Substitutions in a nanobody against a WYL domain containing protein

Target, a WYL domain containing protein (possibly a single domain of it): MTSQRDMTSEDVLCDYDFPIAKRITCKDGFSLSVQATHGAYCLPRTNIGPWIKVEVGYPSSIPEFIMEFAEDQESPTDTVYPYVPIKLVEKLIQFHGGQSTNEQ

Starting nanobody, numbered sequentially along the chain: QVKLEESGGGLVQAGGSLRLSCAASGSTFNIGRMGWFRQAPGKEREFVADILTTKNEPYYADSVKGRFTIYRDNYKNTVYLQMNSLKPEDTAVYYCNARLFGQYYNYWGQGTQVTVSS

The structures and binding effects described here, however plausible, were computed and not measured.

The first variant, G32A with Y104L, was expected to hurt binding severely relative to the starting baseline. Binder Tyr104 in CDR3 had hydrogen-bonded to target Ser33 and packed against Gln35, Glu55, Tyr58 and Val80, while binder Gly32 in CDR1 only grazed the target. Leucine lacks tyrosine's ring and hydroxyl, a possible cause, but the variant gave no reliable pose.

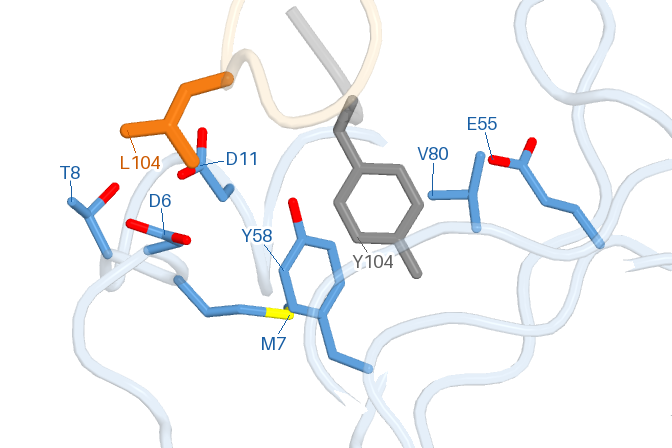
Y104L overlaid on the baseline pose near target Glu55, Tyr58 and Val80, with the old side chain gray, the new one orange and target residues blue. Only one of the repeated predictions is pictured each time, with dashes for its possible hydrogen bonds; the description keeps to bonds found in a majority of the models.

Pairing Y59N with Y104N was also expected to hurt greatly. Small polar side chains replaced both binder Tyr104 and CDR2's Tyr59, which had rested on target Tyr83. The complex could not be modelled confidently.

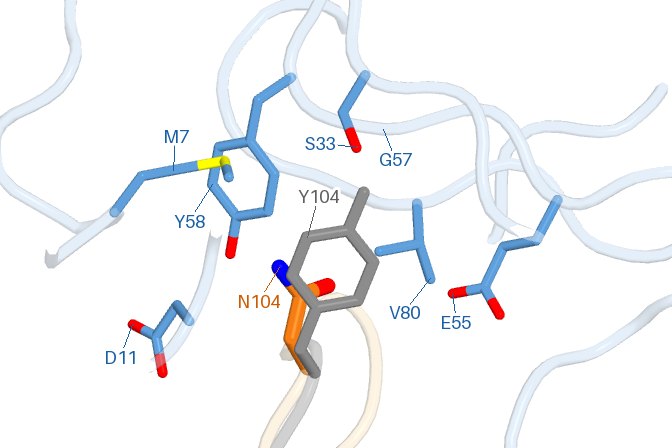
Y104N overlaid on the baseline pose near target Ser33, Glu55 and Tyr58.

Together, F101I, Q103S and Y104L were expected to hurt. CDR3 lost Tyr104 and Phe101, whose ring had lain against target Glu71 and Asp72; binder Gln103 had made little contact. Lost aromatic packing may have been responsible, although the new pose was uncertain.

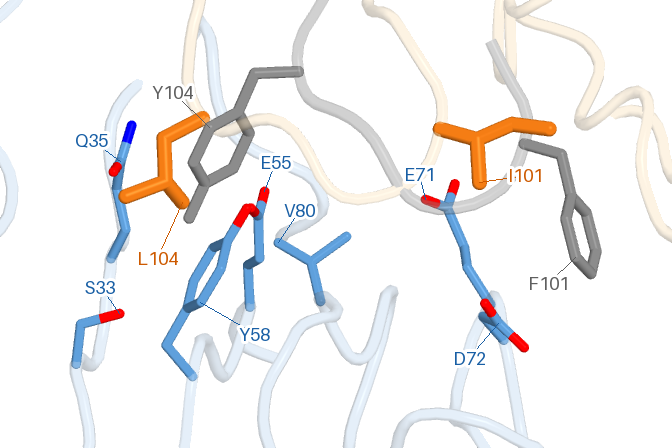
Y104L and F101I with target Ser33, Tyr58, Glu71 and Asp72.

A variant carrying R99K, F101N and Y104V was expected to hurt substantially. Binder Arg99 in CDR3 had packed against target Tyr41 and formed a salt bridge with Glu55. Lysine kept the charge, but two aromatic side chains left the loop at the same time, and no dependable pose emerged.

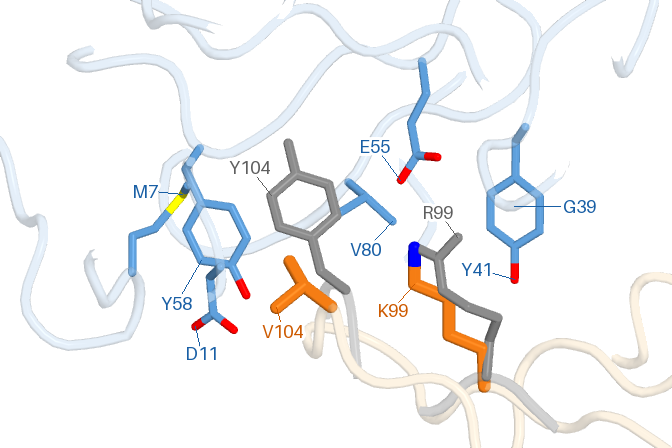
Y104V and R99K overlaid on the baseline pose near target Tyr41, Glu55 and Tyr58.

L100R plus G102T was expected to hurt badly. In CDR3, Leu100 had only brushed the target, whereas Gly102 made backbone hydrogen bonds to target Tyr58 and Glu71. A branched threonine might have obstructed this close approach, but the model was too uncertain to tell.

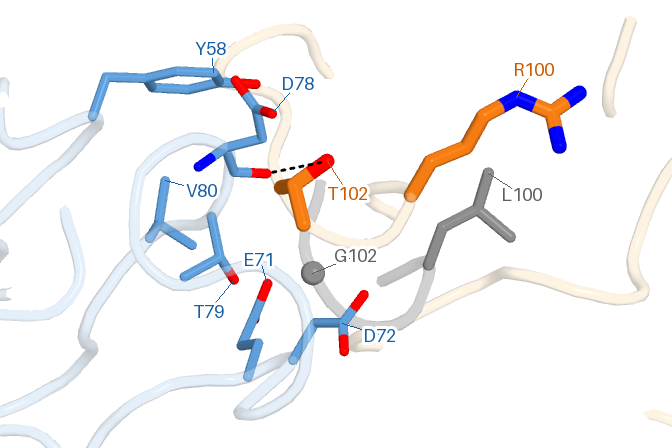
G102T and L100R with target Tyr58, Glu71 and Asp72.

On its own, R99M was expected to hurt severely. Methionine is long but uncharged and could not replace the salt bridge to target Glu55. No convincing pose remained, suggesting that the arginine's charged tip helped anchor the binder.

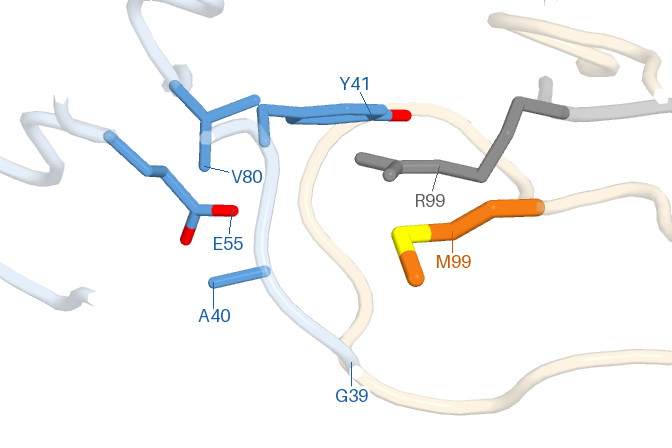
R99M with target Gly39, Tyr41 and Glu55.

The combination of G32I, Y59R and R99S was expected to hurt greatly. It again removed binder Arg99, while adding bulk near target Glu71 and replacing the ring that met target Tyr83. The pose was unresolved, and losing the arginine may have been enough.

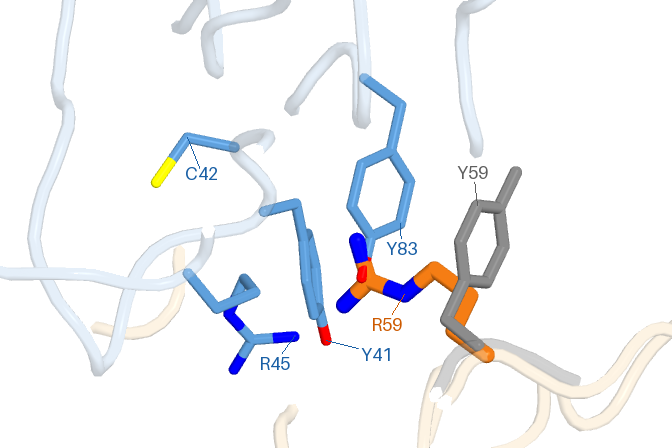
Y59R overlaid on the baseline pose near target Tyr41, Arg45 and Tyr83.

F101I, Q103R and Y104R were expected to help, and this variant became the baseline. Binder Arg104 kept the tyrosine's hydrogen bond to target Ser33 and its packing on Gln35 and Tyr58, adding contact with Cys14 and a salt bridge to Glu55. Binder Arg103 paired with target Asp78, while binder Ile101 retained target Glu71 but lost Asp72. Better charge matching with this acidic surface probably contributed, though no substitution was tested alone.

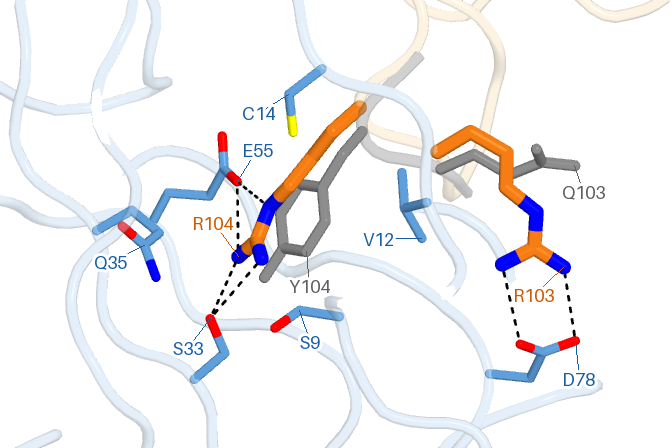
Y104R and Q103R with target Ser33, Gln35, Glu55 and Asp78.

Adding G32V, R33D and G102E was expected to hurt. In CDR1, Val32 reached target Glu71, and binder Asp33 hydrogen-bonded to target Tyr41 but lacked the arginine's contact with Tyr83. Binder Glu102 lost the glycine's backbone bonds. The pose shifted, adding CDR2 packing but breaking the salt bridges of binder Arg99 and Arg103 and the hydrogen bond to target Ser33. Repulsion between the new acids and the acidic target was a plausible cause.

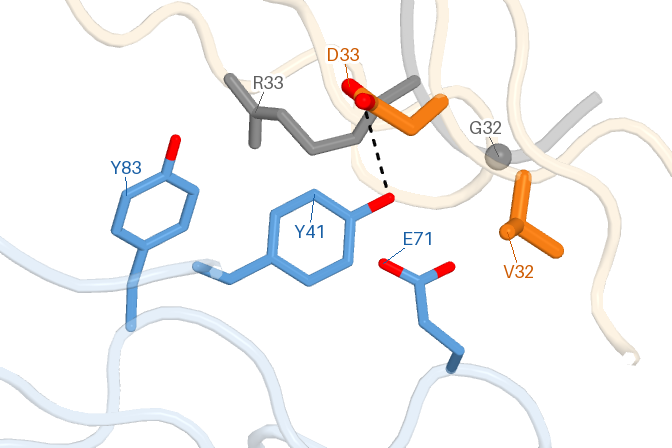
R33D and G32V with target Tyr41, Glu71 and Tyr83.

The pair R33K and N106H was expected to help, and both substitutions were carried forward. CDR3's Asn106 had scarcely reached target Asp15, whereas histidine packed against target Phe18 and Gly39 and hydrogen-bonded to the latter's backbone. Binder Lys33 stayed on target Tyr41, close to the like-charged Arg45, but left Tyr83; binder Leu52 now met both tyrosines. The new contacts may have outweighed any repulsion.

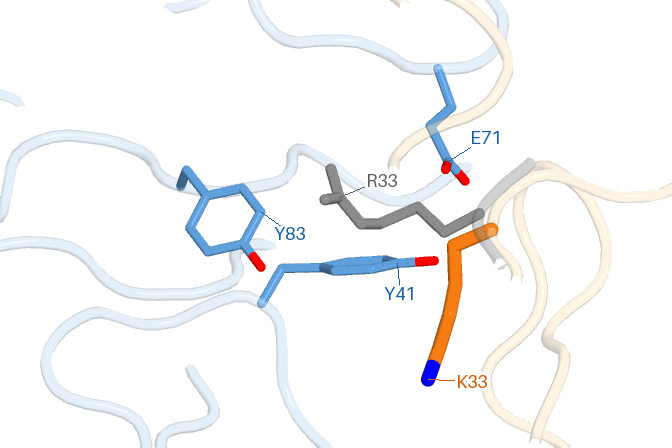
R33K with target Tyr41, Glu71 and Tyr83.

The CDR2 substitution L52I was expected to hurt. Both isomers packed against target Tyr41 and Tyr83, so the contacts did not explain the difference.

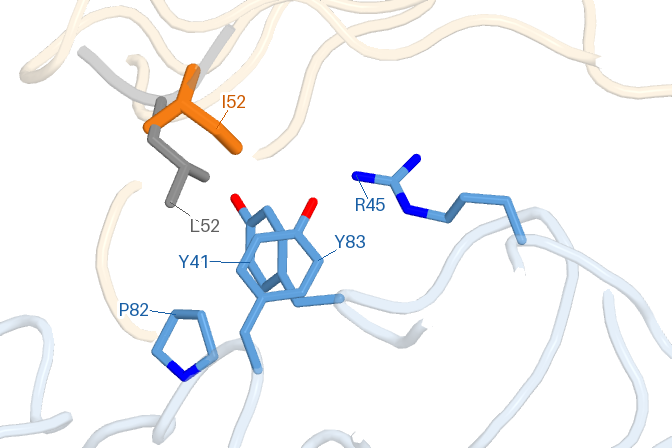
L52I with target Tyr41, Pro82 and Tyr83.

G32A alone was expected to make little difference and was not retained. Like glycine, alanine only skimmed target Tyr41 and Glu71, and contacts gained elsewhere by binder Phe47, Tyr105 and Trp108 brought no evident benefit. This pointed to Y104L as the problem in the first variant, although the baseline had since changed.

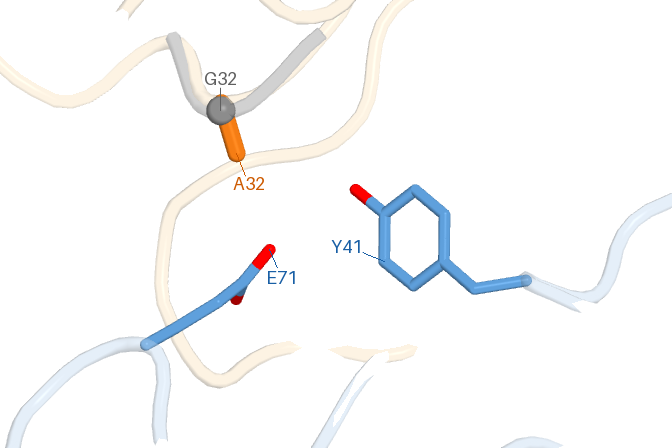
G32A with target Tyr41 and Glu71.

P58I, in CDR2, was expected to help and joined the baseline. Neither proline nor isoleucine touched the target consistently, leaving the gain unexplained by contacts. Removing proline's backbone constraint may have acted indirectly.

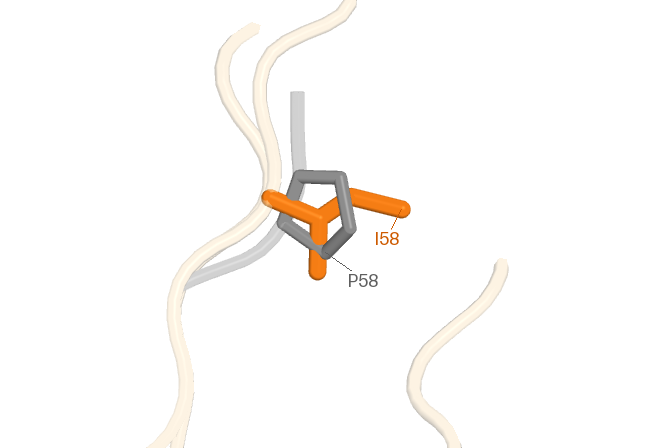
P58I, with no target residue close enough to be drawn.

Introducing Y59R, R99D and Y105H was expected to hurt severely. Binder Tyr59 and Tyr105 were marginal contacts in this baseline, but binder Arg99 engaged target Tyr41, Glu55 and the Gly39 backbone. Aspartate presumably turned attraction to that glutamate into repulsion, though the variant could not be placed reliably.

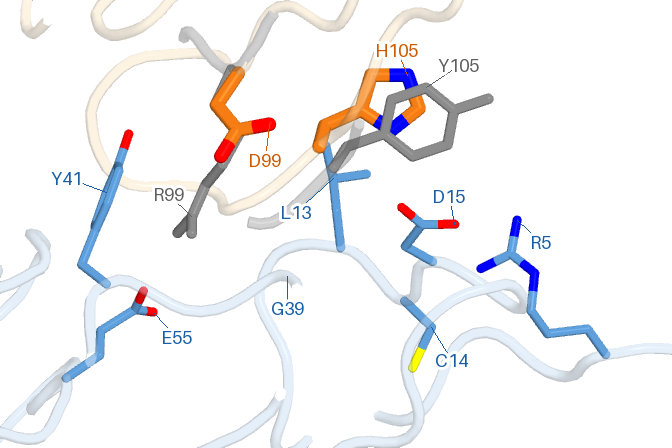
Y105H and R99D overlaid on the baseline pose near target Leu13, Asp15, Tyr41 and Glu55.

L52F with R104L was expected to hurt greatly. Binder Phe52 kept the leucine's contacts with target Tyr41, Pro82 and Tyr83. Binder Leu104 lay against target Tyr58 and Val80 but gave up Ser33, Gln35 and Glu55, and binder Lys55 lost its hydrogen bond to the target Glu68 backbone. The missing polar interactions were a likely explanation.

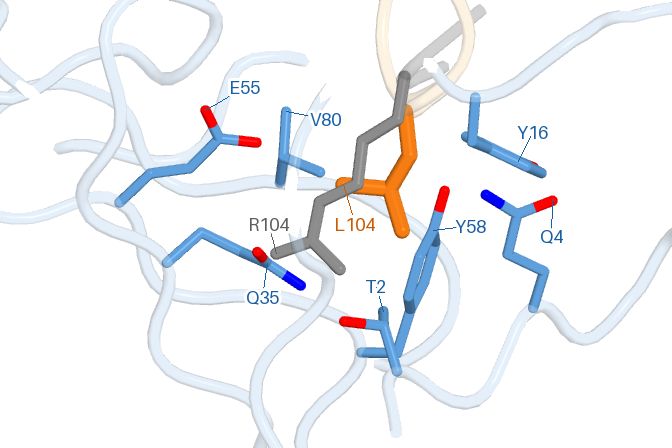
R104L with target Gln35, Glu55, Tyr58 and Val80.

L52M and K55I together were expected neither to help nor to hurt, so the baseline stood. Binder Met52 added target Glu71 to the leucine's contacts and binder Tyr105 reached target Cys14, while binder Ile55 lost the bond to target Glu68. These changes may have cancelled out or simply mattered little.

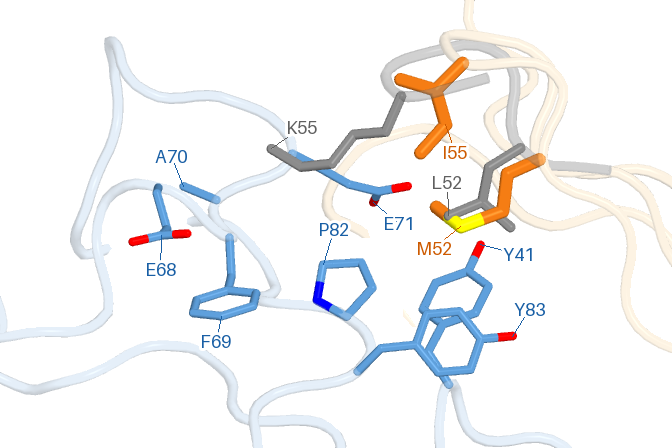
L52M and K55I with target Tyr41, Glu68, Glu71 and Tyr83.

T54I was expected to leave binding about the same and was not adopted. Either side chain at this CDR2 position made only glancing contact with target Glu71.

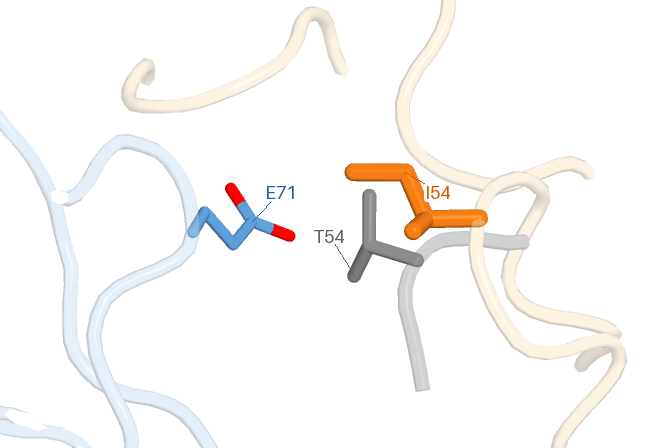
T54I with target Glu71.

The best design carried R33K, P58I, F101I, Q103R, Y104R and N106H. It had a confidently modelled interface and was predicted to bind far better than the starting nanobody.

Final sequence: QVKLEESGGGLVQAGGSLRLSCAASGSTFNIGKMGWFRQAPGKEREFVADILTTKNEIYYADSVKGRFTIYRDNYKNTVYLQMNSLKPEDTAVYYCNARLIGRRYHYWGQGTQVTVSS

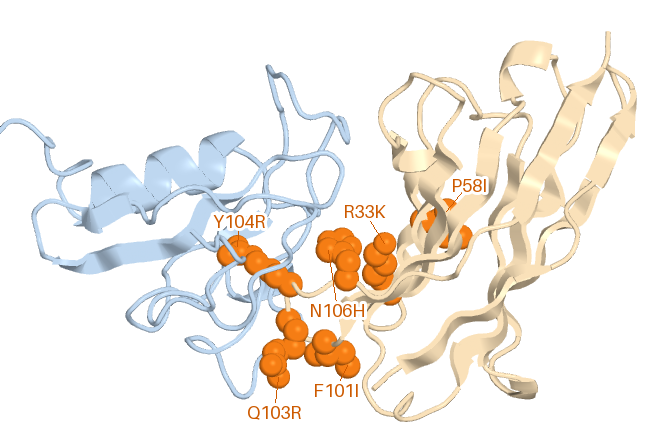
The final complex, with the target pale blue, the binder pale orange and side chains that differ from the start as orange spheres.

Overall, the predictions favored a positively charged CDR3, with binder Arg99 and Arg104 both paired to target Glu55 and binder Gly102 making backbone hydrogen bonds to target Tyr58 and Glu71. Binder Ile101, Arg103 and His106 were favored within combinations: in the final model, the isoleucine met target Glu71, the arginine lay on Leu13 instead of pairing with Asp78, and the histidine reached Asp15, Phe18 and Gly39. Outside CDR3, the preferred design placed binder Lys33 and Leu52 against target Tyr41 and had isoleucine at binder position 58. It also had a salt bridge from binder Asp50 to target Arg45 and aromatic framework contacts through Phe37, Phe47 and Trp108, none of which was varied. The predictions disfavored replacing binder Arg99 or putting isoleucine at position 52, as well as every combination that replaced Gly102, introduced an acidic side chain, or put a smaller, uncharged residue at position 104.